Target, an EF-hand domain-containing protein from a Gammaproteobacteria bacterium: MKKLDPDRIASIRENFDFFDEDHNAHIDLEEFTKLLKVIAPRSTDQEAKVGFELIDADSNGYIDFDEFIIWWESCWWEFVADDND

Starting design, a 93-residue minibinder: SRRRAFLRRANNLRAELLLLFAMAAKRLGKEGYREEINRLAERLRDIMKRDARSARVSPEGRRTLEEMIEAAAKISPELAARNRRLIDRFLAQ

Modelled complex:
């Protein structure tokens, strides 16, 4: 298991918390859609829904920090915006 | 492949820069600068897709990254410094 640098973890946490508007340690689909518009301004609601469902491993309707960090570290754009090179 | 690894690193850098910019711009009431950074990020995306063929950052890519730091400086010197550290780390790899 890769050990993340404490500064890296803090940066990822800050990104997560920015979109966790209720500060309940979860990101729902609406919040995720906003996040995706920031990092991929041309993204569609469909792409956000597909990406959300892929990240939400427990299918509980929320992305928690552990799910978010996995997605962020695994090249997020490959899961949402399939740009075949 | 080296091309795919380069694109992953480039896409993650672009996303981080855009997120940091959005957070700082909102916190400081400077959201009007978002159009400029989005335009630069789009240019960077296109340049890095070409640069991936050699897995090296072109002079055009380096100039665009510097422009993004300059745009960040319009928000705050702290954002510009954070952007420079991230970009330096990316270029060192």

Every structure and every effect on binding described here is computed, not measured.

## Design 1: position 11

Mutating binder asparagine 11 to aspartate leaves predicted binding about the same. Asn11, in the first helix, rests against target Trp77, while aspartate rests against Trp76 and finds no charged partner. The starting design remains the reference, the best so far and the basis for the next mutation.

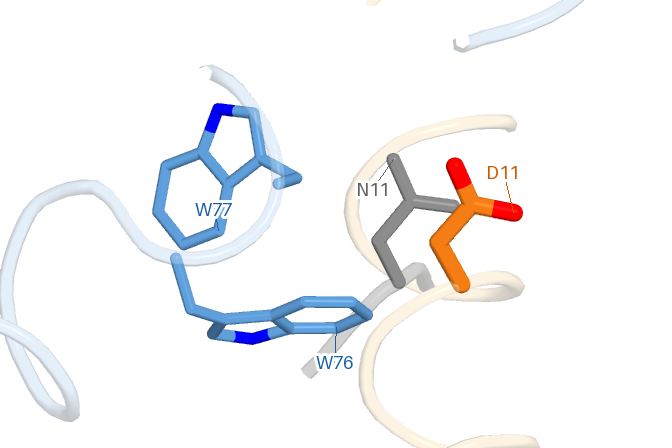
Asparagine 11 to aspartate near target Trp76 and Trp77, with the old side chain gray, the new one orange and target residues blue. Here and below, any dashes link polar atoms that lie close in one sampled model; only those that persist from model to model count as bonds in the text.

## Design 2: position 23

With methionine 23 to arginine, the modelled interaction gets stronger. Methionine lies against target Glu14, Asn15 and Phe18. Arginine keeps the Phe18 contact while forming a salt bridge with Glu14 and a hydrogen bond to Asn15, so its long stem and charged tip seem to suit this mixed surface. Binder Arg45 also gains a salt bridge with target Asp82. This becomes the reference.

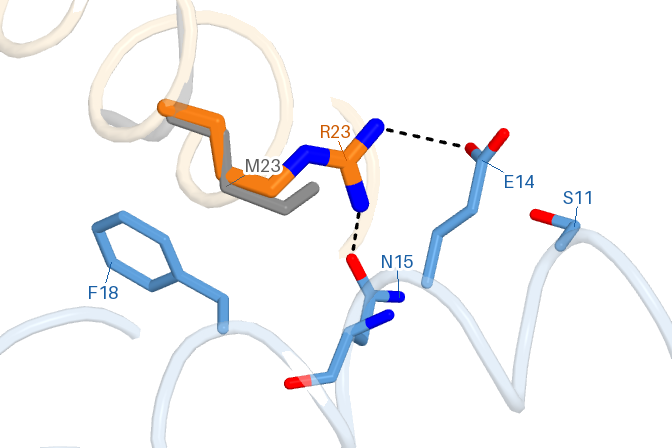
Methionine 23 to arginine, with target Glu14, Asn15 and Phe18.

## Design 3: position 15

Alanine 15 to glycine is predicted to diminish binding. The alanine methyl group nestles against target Ile39, Trp72 and Trp76, whereas glycine only grazes Ile39 and Trp76. Removing the methyl probably leaves a gap, and glycine may also loosen the helix. Alanine stays.

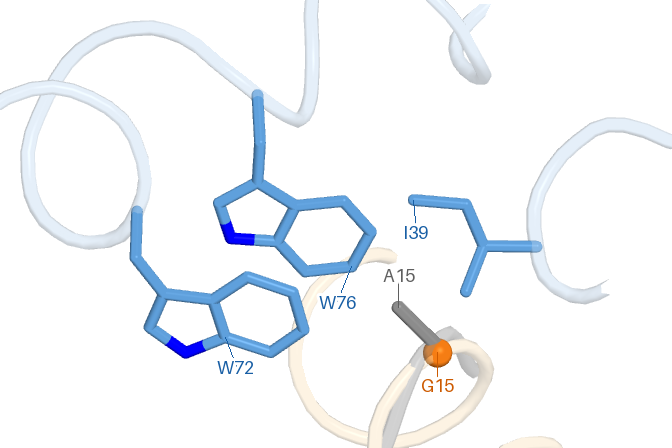
Alanine 15 to glycine, with target Ile39, Trp72 and Trp76.

## Design 4: positions 12 and 16

Asparagine 12 to isoleucine, together with glutamate 16 to threonine, ranks far worse. In the reference, binder Asn12 hydrogen-bonds to target Trp76. Binder Glu16 forms a salt bridge with target Arg8 and hydrogen bonds to Asn15 and Trp72. The variant cannot be placed reliably on the target, so lost polar contacts are only a plausible cause. Both mutations are dropped.

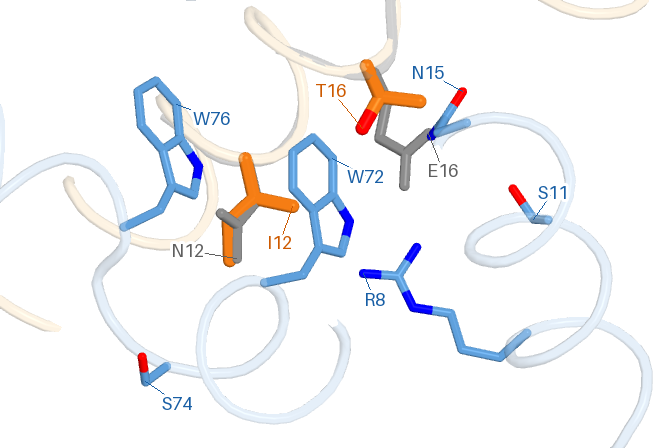
Asparagine 12 to isoleucine and glutamate 16 to threonine, overlaid on the reference pose near target Arg8, Asn15, Trp72 and Trp76.

## Design 5: positions 23, 45 and 49

This design combines arginine 23 to leucine, arginine 45 to histidine and lysine 49 to tyrosine, and is predicted to bind far worse. Its placement is uncertain. Leucine cannot reproduce the polar contacts of binder Arg23, and the second helix loses positive charge facing target Asp82, Asp83 and Asp85. Either loss could matter, and the reference stands.

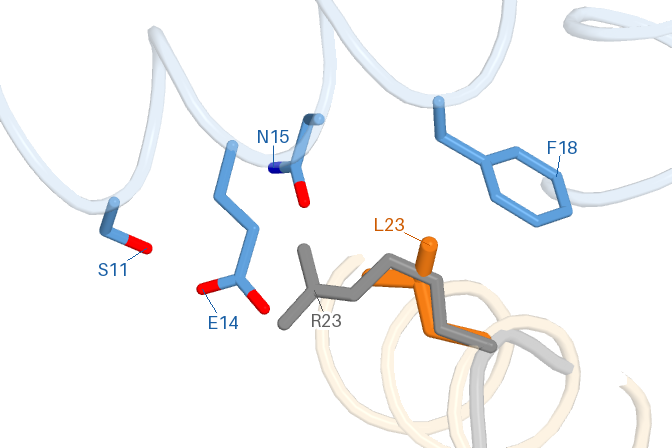
Arginine 23 to leucine, with target Glu14, Asn15 and Phe18.

## Design 6: position 16

Glutamate 16 to isoleucine alone makes the modelled interaction far weaker. No dependable binding arrangement emerges. Isoleucine cannot replace the carboxylate's bonds to target Arg8, Asn15 and Trp72, which suggests that position 16 could also account for design 4. Glutamate is retained.

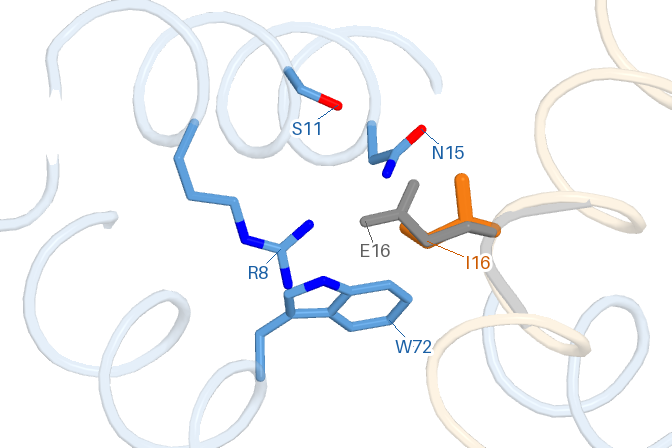
Glutamate 16 to isoleucine, overlaid on the reference pose beside target Arg8, Ser11, Asn15 and Trp72.

## Design 7: positions 14, 18 and 23

Arginine 14 to glutamate, leucine 18 to isoleucine and arginine 23 to glutamine together rank far worse. The model settles on no clear complex. The mutations reverse a charge that paired with target Asp83, reshape the side chain against target Ile39 and remove the charge facing target Glu14. Their effects cannot be separated, and none is kept.

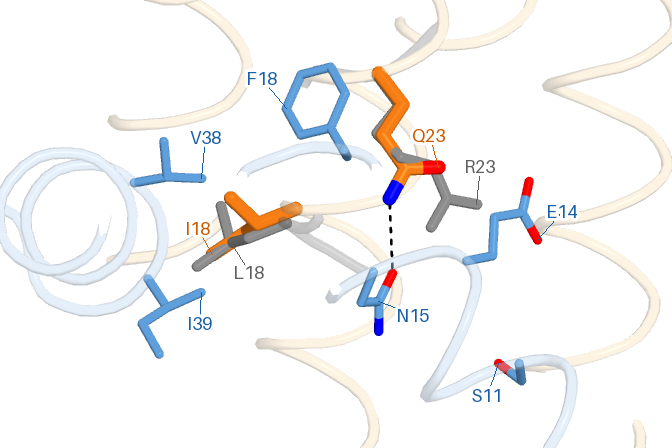
Arginine 23 to glutamine and leucine 18 to isoleucine, with target Glu14, Asn15, Phe18 and Ile39.

## Design 8: positions 8 and 18

Pairing arginine 8 to aspartate with leucine 18 to phenylalanine is predicted to diminish binding greatly. In the reference, binder Arg8 touches target Cys75 and binder Leu18 touches target Ile39. Aspartate may be unwelcome near the target's acidic tail, or phenylalanine may be too bulky, but the geometry is too uncertain to tell. The pair is discarded.

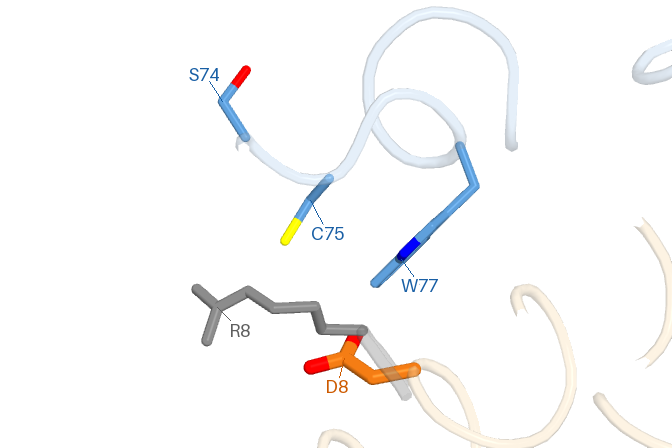
Arginine 8 to aspartate, with target Ser74, Cys75 and Trp77.

## Design 9: positions 12 and 22

With asparagine 12 to histidine and alanine 22 to phenylalanine, the design is predicted to bind far better. Where Asn12 bonded to target Trp76, histidine hydrogen-bonds to target Arg8 and the Trp72 backbone, and fits against Trp72, Glu73, Cys75 and Trp77. Binder Ala22 reached only target Val38, while phenylalanine also meets Phe18 and Phe19.

Both rings appear to fill available space, though neither is tested alone. Nearby, binder Asn11 and Arg14 now engage target Glu78, and binder Ala15 trades target Trp76 for Trp77. This is the new reference.

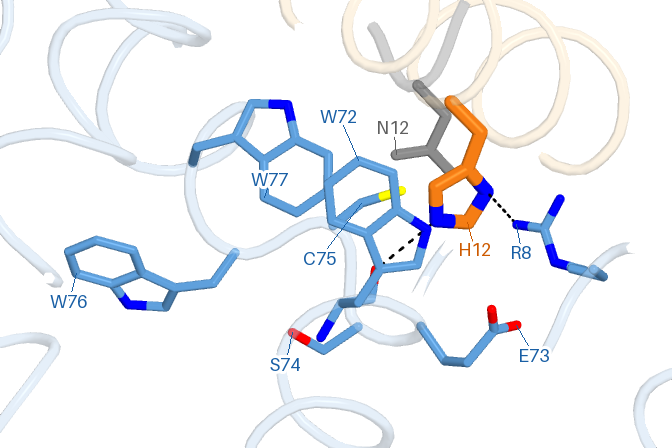
Asparagine 12 to histidine, with target Arg8, Trp72, Glu73, Cys75, Trp76 and Trp77.

## Design 10: positions 11, 16 and 42

The modelled interaction gets far weaker with asparagine 11 to phenylalanine, glutamate 16 to leucine and glutamate 42 to aspartate. The binder has no trustworthy placement. In the reference, binder Glu42 only brushes target Pro41 and Arg42, while binder Glu16 hydrogen-bonds to target Ser11 and leans on Trp72. Given design 6, position 16 is the leading suspect. The reference is unchanged.

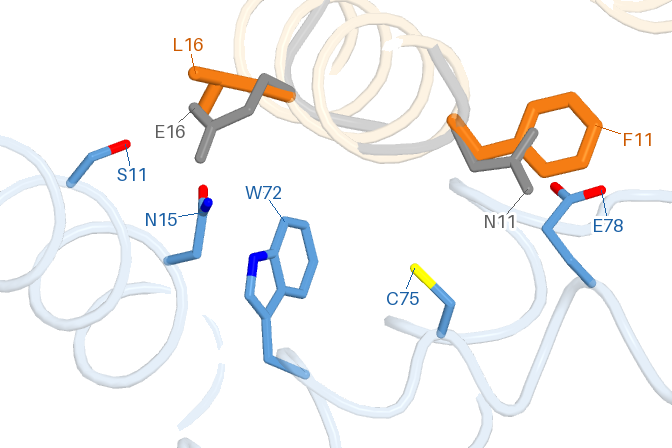
Asparagine 11 to phenylalanine and glutamate 16 to leucine, overlaid on the reference pose near target Ser11, Trp72 and Glu78.

## Design 11: position 11

Asparagine 11 to tyrosine ranks about level with the reference. The ring keeps the contact with target Glu78 and extends to Phe79. There is evidently room for it, but added contact need not bring a predicted gain. Asparagine stays in the reference.

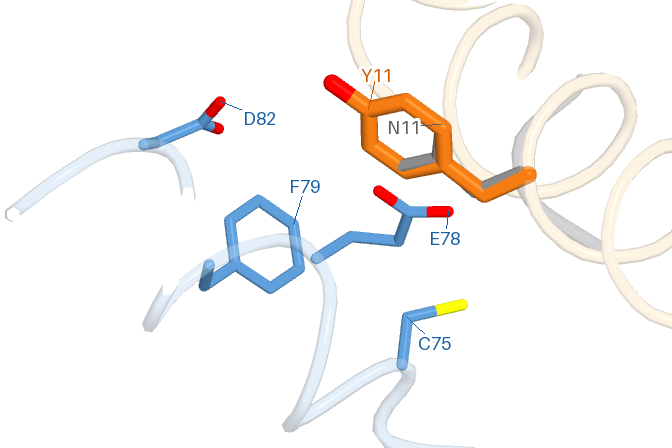
Asparagine 11 to tyrosine, with target Glu78 and Phe79.

## Design 12: position 83

Asparagine 83 to serine has no clear effect on predicted binding. Neither side chain, in the binder's fourth helix, holds a lasting contact with the target. Binder Arg23 sits more closely against target Glu14, without evident benefit. The reference stands.

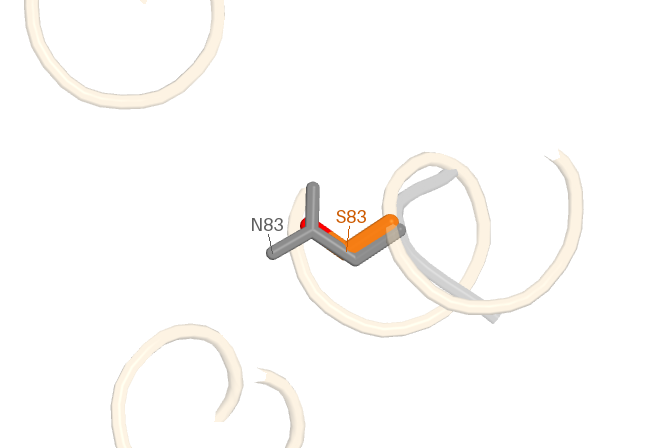
Asparagine 83 to serine, with no target residue close enough to draw.

## Design 13: position 19

Changing leucine 19 to phenylalanine is predicted to diminish binding sharply. Leucine sits among target Asn15, Phe19, Val38, Ile39 and Trp72. Phenylalanine keeps these neighbours and adds Leu35, so the contacts alone do not explain the loss. A rigid ring may crowd a pocket that leucine already fills. Leucine is kept.

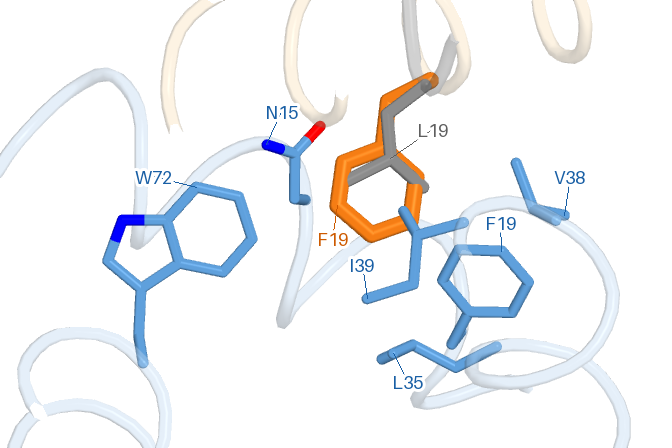
Leucine 19 to phenylalanine, with target Phe19, Leu35, Val38, Ile39 and Trp72.

## Design 14: positions 12 and 23

Histidine 12 to arginine plus arginine 23 to lysine ranks worse. Lysine preserves the contacts with target Glu14, Asn15 and Phe18. Binder Arg12 gains a salt bridge with target Glu73, but loses the Trp72 and Trp77 contacts and brings positive charge near target Lys2 and Arg8. Position 12 therefore seems the likelier cause. Neither mutation is adopted.

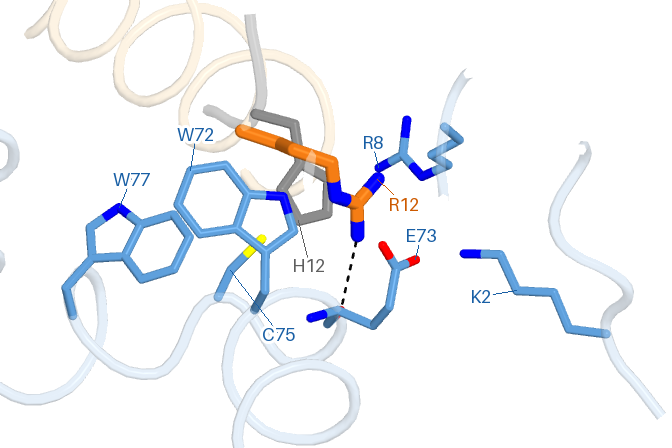
Histidine 12 to arginine, with target Lys2, Arg8, Trp72, Glu73 and Trp77.

## Design 15: position 46

Predicted binding is essentially unchanged by aspartate 46 to glutamate. This second-helix position keeps its charge and has no consistent target partner at either length. The reference keeps aspartate.

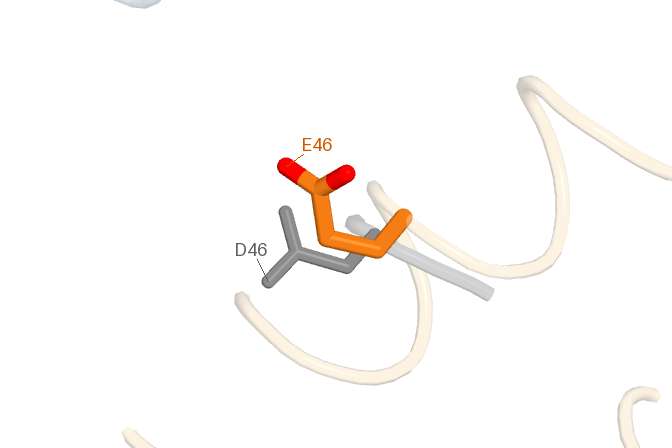
Aspartate 46 to glutamate, with no target residue near enough to show.

## Design 16: position 16

With glutamate 16 to serine, the binder is predicted to bind far worse. Serine loses the hydrogen bond to target Ser11 and hardly reaches Trp72. Polarity alone seems insufficient: like threonine, isoleucine and leucine, serine lacks glutamate's reach and charge. Glutamate remains.

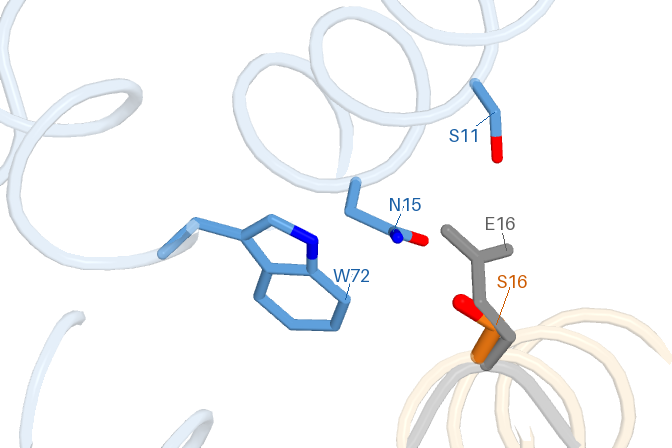
Glutamate 16 to serine, with target Ser11, Asn15 and Trp72.

## Design 17: positions 8, 11 and 83

Arginine 8 to phenylalanine, asparagine 11 to tyrosine and asparagine 83 to serine are together predicted to boost binding. Binder Arg8 hydrogen-bonded to the backbone of target Glu73, whereas phenylalanine lies across Ser74, Cys75 and Phe79. Binder Tyr11 touches target Cys75 as well as Glu78, and Ser83 stays clear of the interface.

Since the mutations at 11 and 83 were each neutral alone, Phe8 probably drives the gain, perhaps helped by the neighbouring tyrosine ring. All three enter the reference.

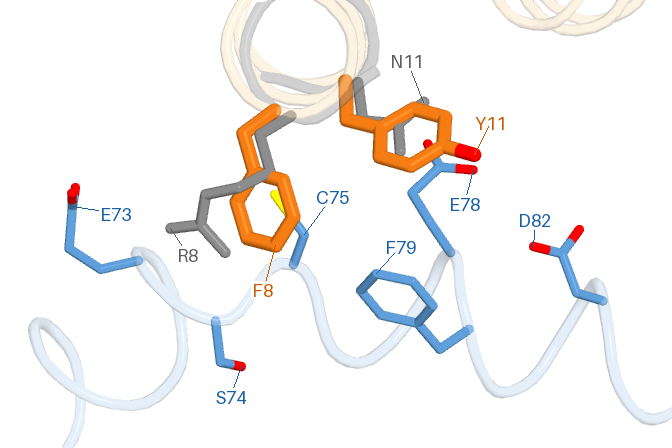
Arginine 8 to phenylalanine and asparagine 11 to tyrosine, with target Glu73, Ser74, Cys75, Glu78 and Phe79.

## Design 18: positions 11, 23 and 26

Tyrosine 11 to tryptophan, arginine 23 to tyrosine and lysine 26 to arginine make the modelled interaction far weaker. Binder Trp11 leaves target Cys75 and Glu78 for Trp77 and Asp83. Binder Tyr23 retains target Asn15 and Phe18 but loses the Glu14 salt bridge, and binder Arg26 only skims the Phe18 that lysine rested on. The whole binder shifts, taking its Phe8 off target Cys75 and Phe79. No single cause can be isolated, and the reference holds.

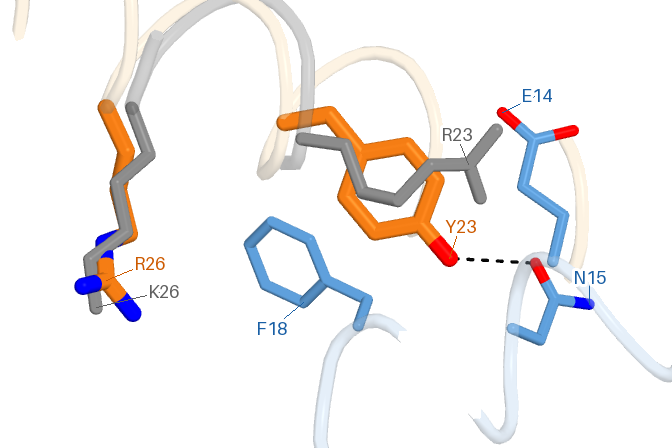
Arginine 23 to tyrosine and lysine 26 to arginine, with target Glu14, Asn15 and Phe18.

## Design 19: positions 11, 14 and 45

A design carrying tyrosine 11 to arginine, arginine 14 to histidine and arginine 45 to asparagine ranks far worse. Binder Arg11 merely grazes target Trp77. The salt bridges from binder Arg14 to target Glu78, and from binder Arg45 to target Glu78 and Asp82, disappear. Binder Lys49 also loses target Asp82, and binder Phe8 loses target Cys75. The acidic tail seems to have lost its anchors, so these mutations are set aside.

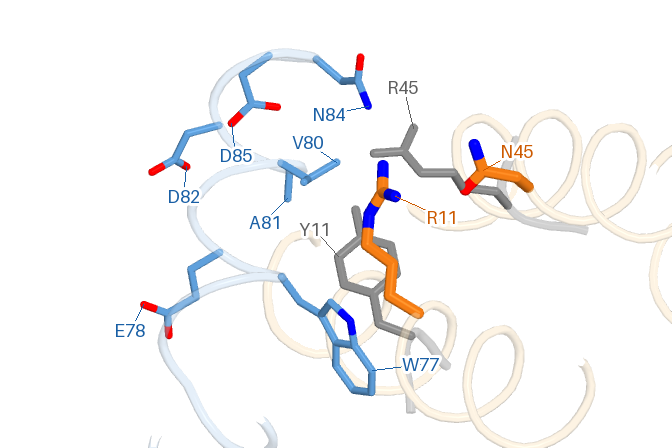
Tyrosine 11 to arginine and arginine 45 to asparagine, with target Trp77, Glu78 and Asp82.

## What the predictions favor

Design 17 is the best overall, ranking far better than the start with a confidently modelled interface. It carries forward Phe8, Tyr11, His12, Phe22, Arg23 and Ser83.

Final sequence: SRRRAFLFRAYHLRAELLLLFFRAAKRLGKEGYREEINRLAERLRDIMKRDARSARVSPEGRRTLEEMIEAAAKISPELAARSRRLIDRFLAQ

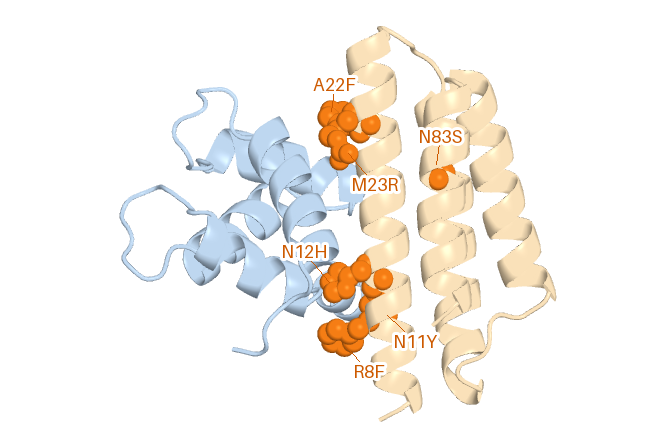
The final complex, with the target pale blue, the binder pale orange and side chains that differ from the start as orange spheres.

The binder's first helix carries most of the interface. Against the target's hydrophobic patch of Phe18, Phe19, Val38, Ile39 and Trp72, the predictions favor small Ala15, leucines at 18 and 19, and a ring at 22. Near target Cys75, they favor Phe8 and His12, with position 11 more tolerant.

Around this core, they favor long positive side chains: binder Arg23 facing target Glu14, and binder Arg14, Arg45 and Lys49 facing target Glu78 and Asp82. Support for the latter group comes only from combined mutations. Binder Glu16 is worth keeping, since every design replacing it ranks far worse, although it shows no steady contact in the final model.

The predictions argue against glycine at 15, phenylalanine at 19, short or hydrophobic residues at 16, probably arginine at 12, and removing the positive charges that face the target's acidic residues. Conservative changes away from the interface, as at 46 and 83, make little predicted difference.